# Redesigning a minibinder against an acyl-CoA thioester hydrolase

Our target is an acyl-CoA thioester hydrolase from Roseobacteraceae.

Target sequence: MTRARGAYPWHTALPTRWADNDQYGHLNNATYFSLFDTALTLWQIETGFLGETVDSPRFLVVENGCRFFQELRFPDLIHAGLRCGRIGTSSFTLELALFRGTSEEAAATGFFAQVQVDAQSHRPSPLDAPRRALLEAIG

Starting binder sequence: MSYSEILLEYMDNEDSEADLKILVAHKAMSNGFDKDEDADELYEIQYGIYKKKKENGEEIDADEIIKFALEELKKRKAKR

The predicted pose of the binder on its target:
Amino acid sequence: MTRARGAYPWHTALPTRWADNDQYGHLNNATYFSLFDTALTLWQIETGFLGETVDSPRFLVVENGCRFFQELRFPDLIHAGLRCGRIGTSSFTLELALFRGTSEEAAATGFFAQVQVDAQSHRPSPLDAPRRALLEAIG
Amino acid sequence: MSYSEILLEYMDNEDSEADLKILVAHKAMSNGFDKDEDADELYEIQYGIYKKKKENGEEIDADEIIKFALEELKKRKAKR
Repeated sequence: MTRARGAYPWHTALPTRWADNDQYGHLNNATYFSLFDTALTLWQIETGFLGETVDSPRFLVVENGCRFFQELRFPDLIHAGLRCGRIGTSSFTLELALFRGTSEEAAATGFFAQVQVDAQSHRPSPLDAPRRALLEAIG
Repeated sequence: MSYSEILLEYMDNEDSEADLKILVAHKAMSNGFDKDEDADELYEIQYGIYKKKKENGEEIDADEIIKFALEELKKRKAKR
């Protein structure tokens, strides 16, 4: 996973909250995952990636990880970057990075390896062309 | 469906090689093996175990296969 800001095609600003700081004055590790999930979810909403029907496919996170390089804290301005790494037939990796302000180097990076599964059978199912195109657009 | 069940599904389907490689690569990363050659080596070890078990008619447990493959990779890296 890269720490370079320019490697992430999609960005969003994320709020932090005073209560996110731990007793040492910086974000606890659980907050980092919450920020990653929030950024990913905002992209999904913006693009309609998840679909809106009971027949829409589901997406399972089958593996994830995170690396911490610099401490973040309230009231840091945080920007999340999102990119798609590898894309298979039914699987793909979403990579995220958190940046303090205008920093060119990520304070934290994360990945989410996901598998599309059929809503009824729960077995891996192929990405359709529209969803594949959305992932490729942030590749 | 669990990681193990998905992994087995991909192992059983020759057309899912790319998907299997993605899952294995990220399992390697989660275990501290960040290099592409480590991911490739983990893939070869686990696939070799799978093929041997399938050829011998043995019961396949994908969780055990990836666990053994990770242990083997750790041993190999420790000797280098």

Nothing here is measured: the structures are predicted, and every effect on binding is a computational judgment of the modelled interface.

## 1. Asp15→Asn and Ala25→Lys

We begin with two mutations in the binder, Asp15→Asn in a loop and Ala25→Lys in helix 2. Predicted binding is far weaker than for the starting design. Originally, Asp15 only grazes the target's Thr89, and Ala25 its Arg86, yet now the model cannot place the binder reliably. A lysine near that arginine may be repelled, but we cannot separate this from the loss of the aspartate. The starting design remains the current lead.

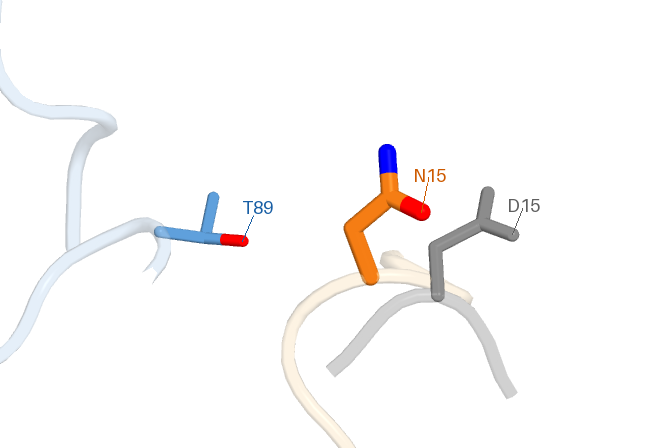
Asp15→Asn near target Thr89, with the old side chain gray, the new one orange and the target blue. These views use one predicted model apiece and draw its polar contacts as dashes; the discussion ignores those that don't recur across predictions.

## 2. Asp15→Met and His26→Phe

Next we pair Asp15→Met with His26→Phe in helix 2, and get a much poorer predicted binder. In the current lead, His26 lies against the target's Glu63, Thr93, Phe111 and Ala113, and hydrogen-bonds to Thr93. Phenylalanine is bulkier and cannot make that bond. The variant has no dependable pose, though, and either mutation could be responsible.

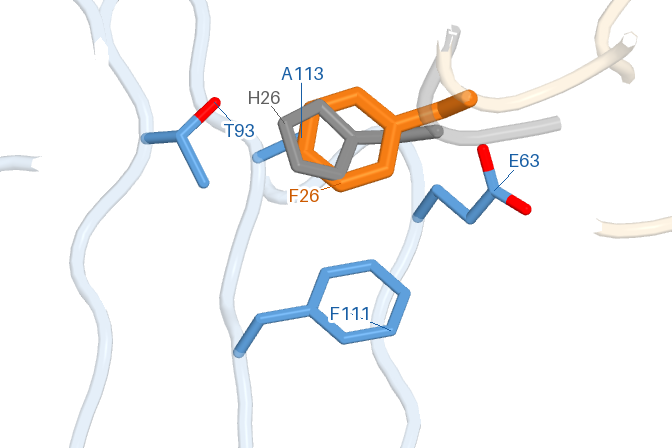
His26→Phe with target Glu63, Thr93, Phe111 and Ala113.

## 3. Glu9→Tyr

Now take Glu9→Tyr, in helix 1. The calculation strongly favors it. The glutamate forms a salt bridge with the target's Arg123 and touches Pro124; the tyrosine gives up the bridge and rests against both. Plausibly, a broad ring suits the proline and the long arginine side chain better than a charge does. Elsewhere, binder His26 loses its packing with target Glu63, and binder Lys27 its salt bridge there. We carry Tyr9 forward.

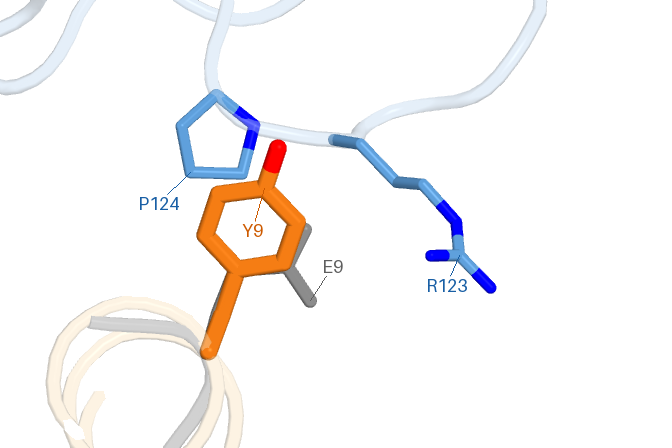
Glu9→Tyr beside target Arg123 and Pro124.

## 4. Asp19→Gly

With Asp19→Gly, in helix 2, the design is far less likely to bind, by the model. Asp19 nestles against the target's Gly88, Thr89 and Ser91, hydrogen-bonding to the backbone of Thr89, Ser90 and Ser91 and to the Ser91 side chain. Glycine has no side chain to do this, and no convincing pose emerges. That suggests Asp19 is an anchor, and it stays.

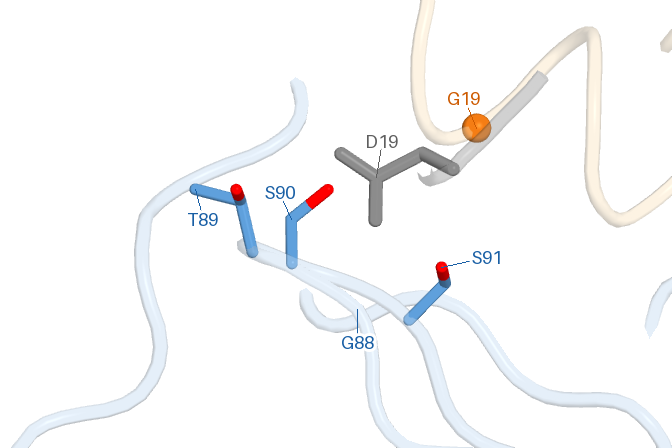
Asp19→Gly at target residues Gly88 to Ser91.

## 5. Ile6→Leu

Ile6→Leu exchanges one isomer for another in helix 1. Predicted binding becomes much weaker. Isoleucine touches the target's Val115, while leucine reaches Val62 and Pro124 as well, and binder His26 regains contact with target Glu63. These contacts do not explain the result, so notice that touching more of the target is no guarantee of improvement. We keep isoleucine.

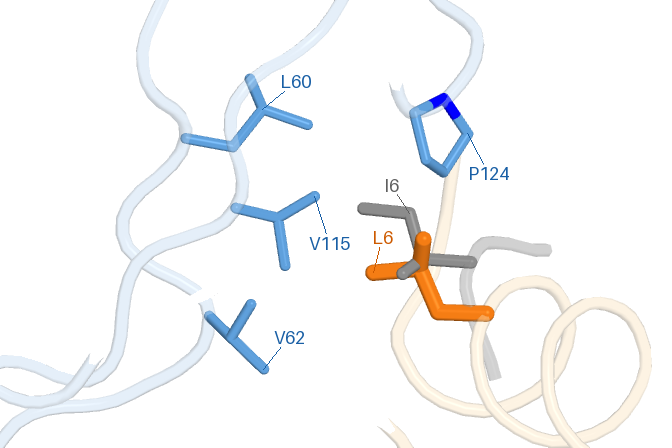
Ile6→Leu among target Leu60, Val62, Val115 and Pro124.

## 6. Lys21→Ile and Leu23→Phe

Here helix 2 receives Lys21→Ile and Leu23→Phe, a pair the calculation heavily disfavors. Beforehand, Lys21 just brushes the target's Arg86, and Leu23 its Val62 and Glu63; afterward, the binder's placement is uncertain. The ring might crowd the interface, or the β-branched isoleucine might suit the helix poorly, but we cannot tell which matters.

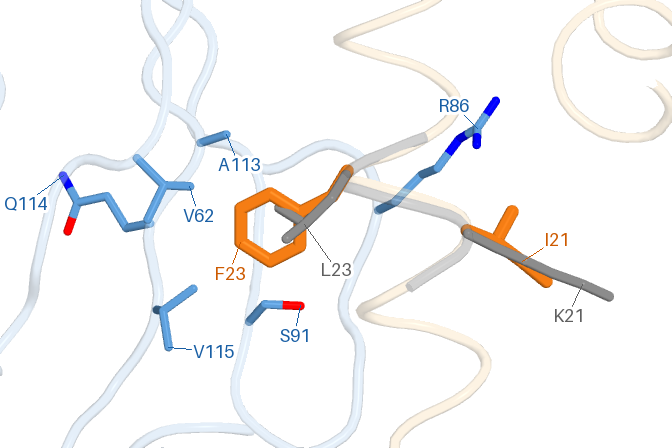
Lys21→Ile and Leu23→Phe laid onto the earlier pose, near target Val62, Arg86, Ser91 and Val115.

## 7. Ile6→Gln

Back in helix 1, Ile6→Gln makes a far poorer predicted binder. Where isoleucine meets the target's Val115, we now have a polar amide, and the model finds no trustworthy arrangement. A likely reason is that this greasy patch cannot repay glutamine for the water it would shed.

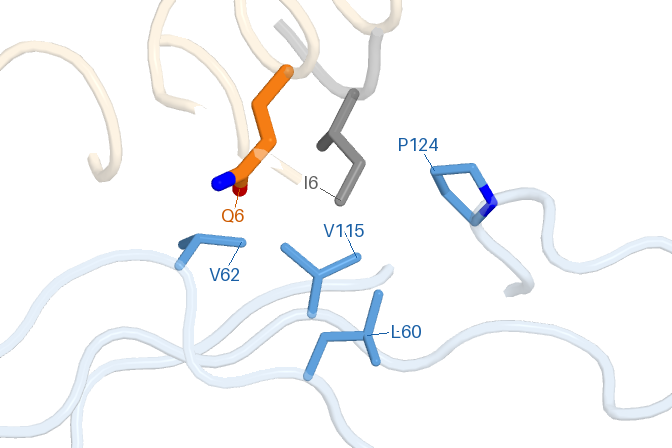
Ile6→Gln laid onto the earlier pose, with target Leu60, Val62, Val115 and Pro124.

## 8. Tyr10→Gln

One helical turn along, we try Tyr10→Gln. By the model, binding is much less likely. Tyr10 does two jobs, hydrogen-bonding to the target's Ser90 and leaning on Val115 and Pro124. With glutamine, the complex is no longer clearly defined. An amide can hydrogen-bond too, so what is missing is probably the ring's reach and surface.

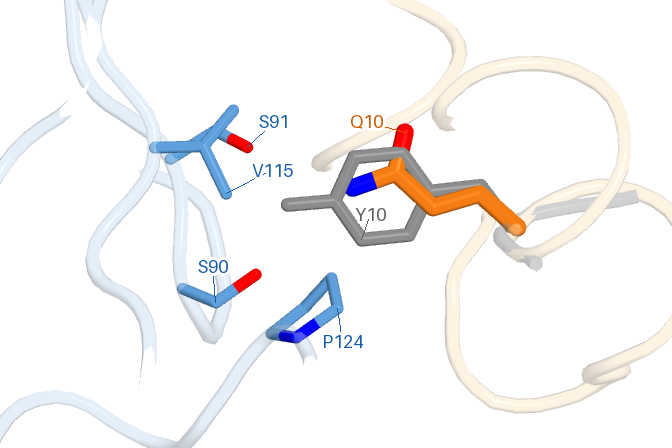
Tyr10→Gln with target Ser90, Ser91, Val115 and Pro124.

## 9. Tyr10→His and Leu23→Tyr

What about Tyr10→His together with Leu23→Tyr? Predicted binding is far weaker, and there is no reliable pose to inspect. Histidine keeps a ring but may be too short to reach the target's Ser90 while covering Val115 and Pro124. Tyrosine, meanwhile, adds bulk where Leu23 only skims target Val62 and Glu63. Either could do the damage, and neither is kept.

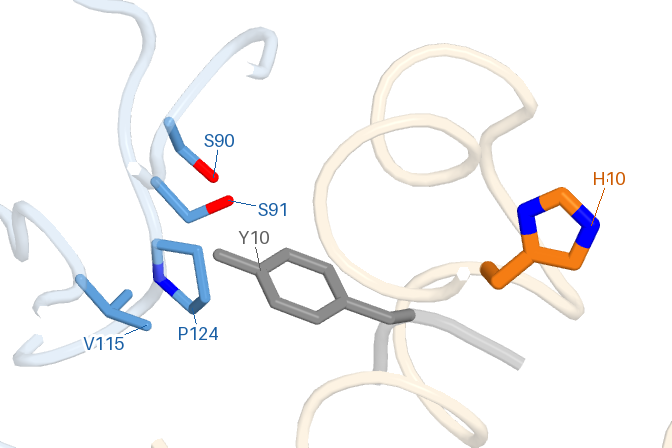
Tyr10→His laid onto the earlier pose, with target Ser90, Ser91, Val115 and Pro124.

## 10. Ser2→Asn and Tyr3→Gly

Moving to the binder's N-terminus, we combine Ser2→Asn in the loop with Tyr3→Gly in helix 1. This is a better predicted binder. Position 2 has no lasting target contact before or after, and glycine gives up the tyrosine's contact with target Val62, so the contacts offer no obvious explanation. Perhaps the start of the helix settles better without the ring, but the credit belongs to the pair. Both join the current lead.

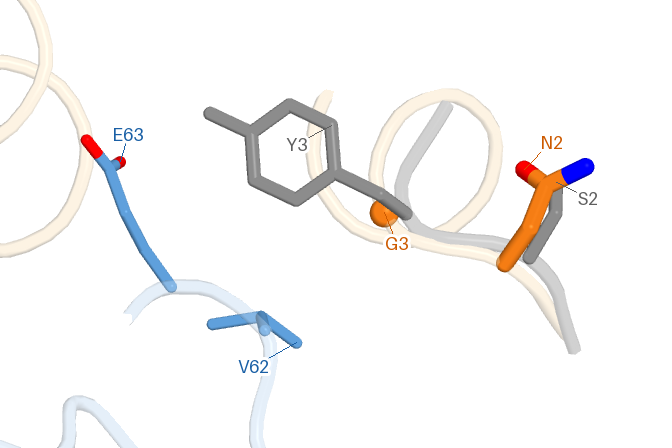
Tyr3→Gly and Ser2→Asn, with target Val62 and Glu63.

## 11. Gly3→Phe

Gly3→Phe now puts a ring back, leaving Asn2 in place. The calculation disfavors it. Unlike glycine, phenylalanine reaches the target's Val62, but binder Ser30 loses its hydrogen bond to target Glu63. Since both tyrosine and phenylalanine accompany poorer results, an aromatic here may compromise the fit elsewhere. Gly3 stays.

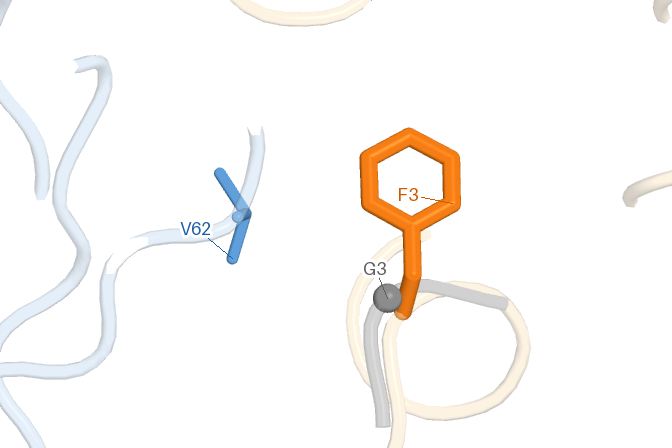
Gly3→Phe beside target Val62.

## 12. His26→Ala

His26→Ala trims a side chain in helix 2, and predicted binding is stronger. We lose the hydrogen bond to the target's Thr93 and the packing against Thr93, Phe111 and Ala113; alanine touches only Glu63. But look at the neighbors: binder Ile22 now meets target Ser91 and Phe92, and binder Leu23 meets target Val62. The smaller residue seems to let the helix sit more snugly. Ala26 enters the current lead.

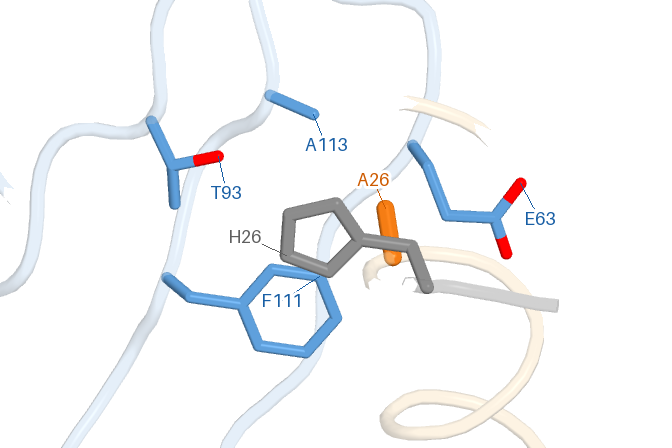
His26→Ala with target Glu63, Thr93, Phe111 and Ala113.

## 13. Asp34→Tyr

In the loop after helix 2, Asp34→Tyr leaves the design much less likely to bind, by the model. Aspartate forms a salt bridge with the target's Arg67, whereas tyrosine finds no stable partner. The binder shifts, its Met1 losing target His122 and Pro124, and its Ile6 losing Pro124 too. That charge pair may help hold the whole binder in register, and we retain it.

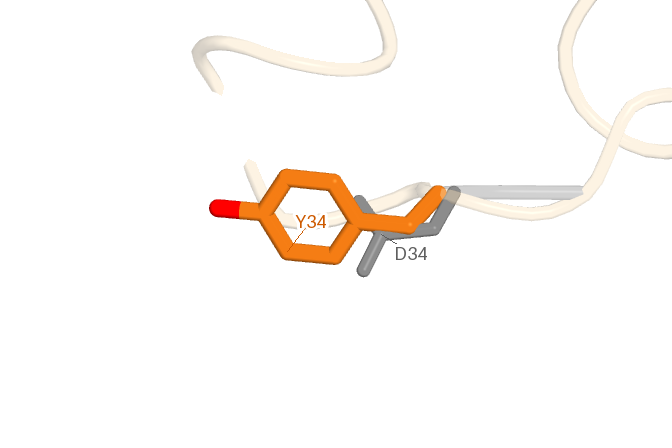
Asp34→Tyr, with the old binder laid onto the new pose and no target residue close enough to draw.

## 14. Tyr9→Glu and Ala26→His

Tyr9→Glu and Ala26→His restore two starting residues, and the calculation strongly disfavors the combination. Glu9 recovers its salt bridge with target Arg123, and His26 its packing and its hydrogen bond to target Thr93. However, binder Ile22 and Leu23 lose the contacts they gained with Ala26. We cannot apportion the loss, but it agrees with variants 3 and 12. Tyr9 and Ala26 remain.

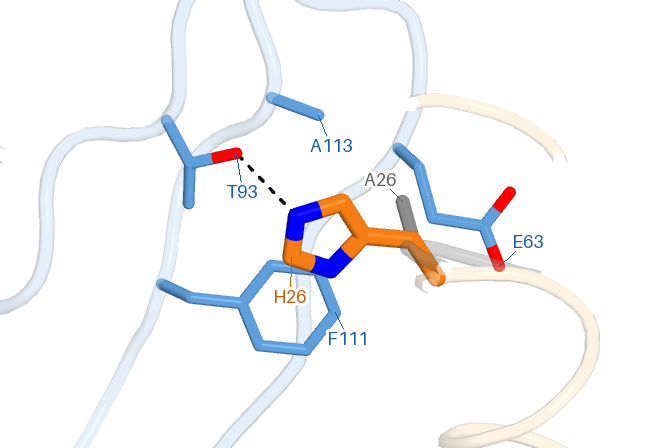
Ala26→His with target Glu63, Thr93, Phe111 and Ala113.

## 15. Ile6→Tyr and Asp19→Ser

Now consider Ile6→Tyr with Asp19→Ser. The result is a far poorer predicted binder. Tyr6 keeps the target's Val115 and Pro124, adds Leu60, Val62 and Val117, and hydrogen-bonds to the His122 backbone, while binder Met1 loses His122. Ser19 still hydrogen-bonds to target Thr89, Ser90 and Ser91, but lacks the aspartate's packing and charge. The cost could come from either position, and we adopt neither mutation.

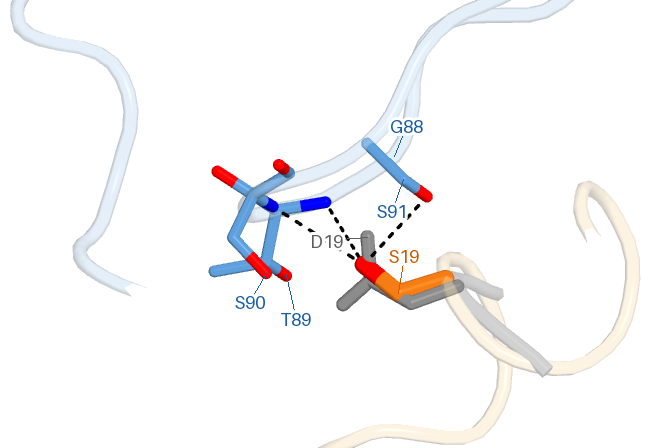
Asp19→Ser at target residues Gly88 to Ser91.

## 16. Asp19→Thr

With Asp19→Thr alone, predicted binding is much weaker. Threonine keeps hydrogen bonds to the backbone of target Thr89 and Ser90, but loses those to Ser91, along with the close packing. Binder Leu23 gains target Val115, while the binder's Met1 and Ile6 lose contacts in the target's His122 to Pro124 stretch. A neutral hydroxyl appears to be a poor substitute for a carboxylate here.

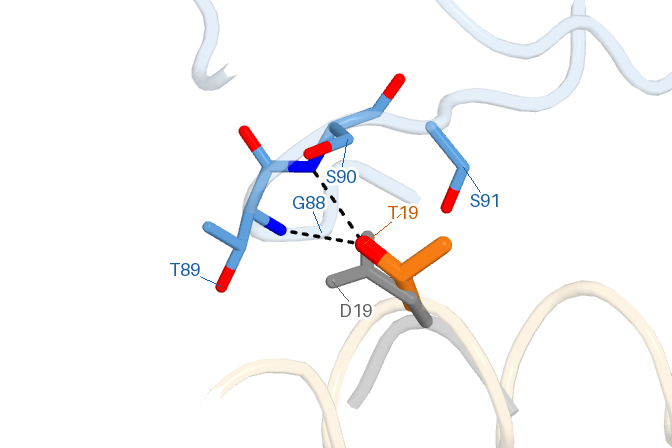
Asp19→Thr at target residues Gly88 to Ser91.

## 17. Asp19→Met

At the same position, Asp19→Met is heavily disfavored by the calculation. Methionine is longer and largely nonpolar, ill equipped to reproduce the aspartate's hydrogen bonds with target Thr89 to Ser91, and the model cannot settle on a pose. Taken with the other replacements, this suggests that the site needs a compact, charged acceptor.

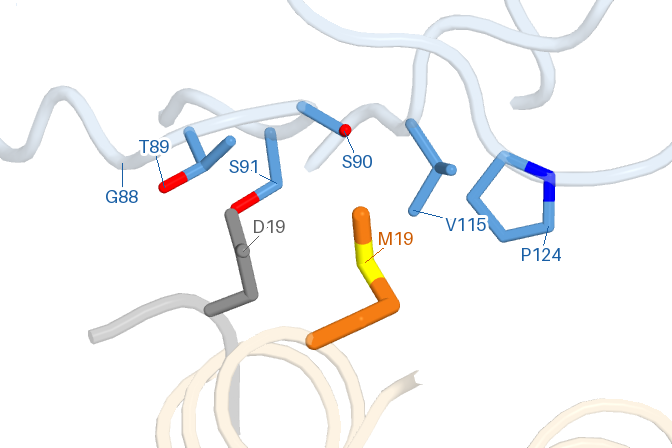
Asp19→Met with target Gly88 to Ser91, Val115 and Pro124.

## 18. Asp36→Ala and Ala39→Met

In helix 3, we make Asp36→Ala and Ala39→Met. By the model, this variant is far less likely to bind. In the current lead, Asp36 forms a salt bridge with target Arg86, which Ala39 lightly touches. Now Ala36 grazes target Arg123 and Met39 rests on Pro124, in a loop where the binder's Met1 and Ile6 lose contacts. Helix 3 may have lost its tether, been drawn away by the methionine, or both.

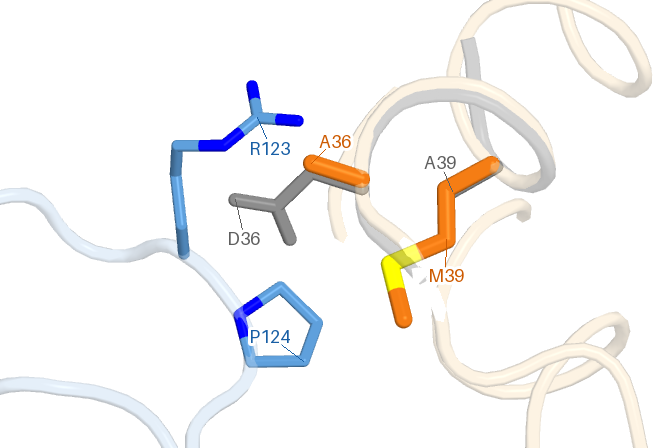
Ala39→Met and Asp36→Ala near target Arg123 and Pro124, with the old binder laid onto the new pose.

## What this target wants

The best design overall is variant 12, a far better predicted binder than the start. It carries Ser2→Asn, Tyr3→Gly, Glu9→Tyr and His26→Ala.

Final binder sequence: MNGSEILLYYMDNEDSEADLKILVAAKAMSNGFDKDEDADELYEIQYGIYKKKKENGEEIDADEIIKFALEELKKRKAKR

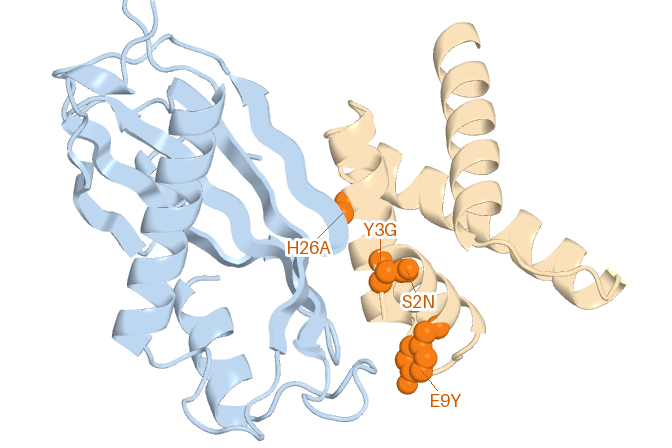
The final complex, with the target pale blue, the binder pale orange and the side chains that differ from the start as orange spheres.

So what do the predictions favor? First, an aspartate at binder position 19, hydrogen-bonded to the target's Thr89 to Ser91. Every variant that replaces it fares far worse.

Second, they favor a well-fitted nonpolar face on helix 1. The binder's Ile6 and Tyr10 cover target Val115 and Pro124, with Tyr10 also bonding to target Ser90, while its Tyr9 and Met1 add packing around Pro124.

Third, they favor small residues at binder positions 3 and 26, where Ala26 appears to let Ile22 and Leu23 settle against the target's strands. Around these sit polar partners: binder Lys27 and Ser30 with target Glu63, binder Asp34 with target Arg67, and binder Asp36 with target Arg86. Of those, only Asp34 is tested alone.

The predictions argue against removing the binder's interface aspartates, swapping Ile6 even for leucine, trading Tyr10 for a smaller polar residue, or putting rings at positions 3 and 26. On this target, a side chain that gains contacts of its own can still weaken predicted binding, so always ask what happens to the rest of the interface.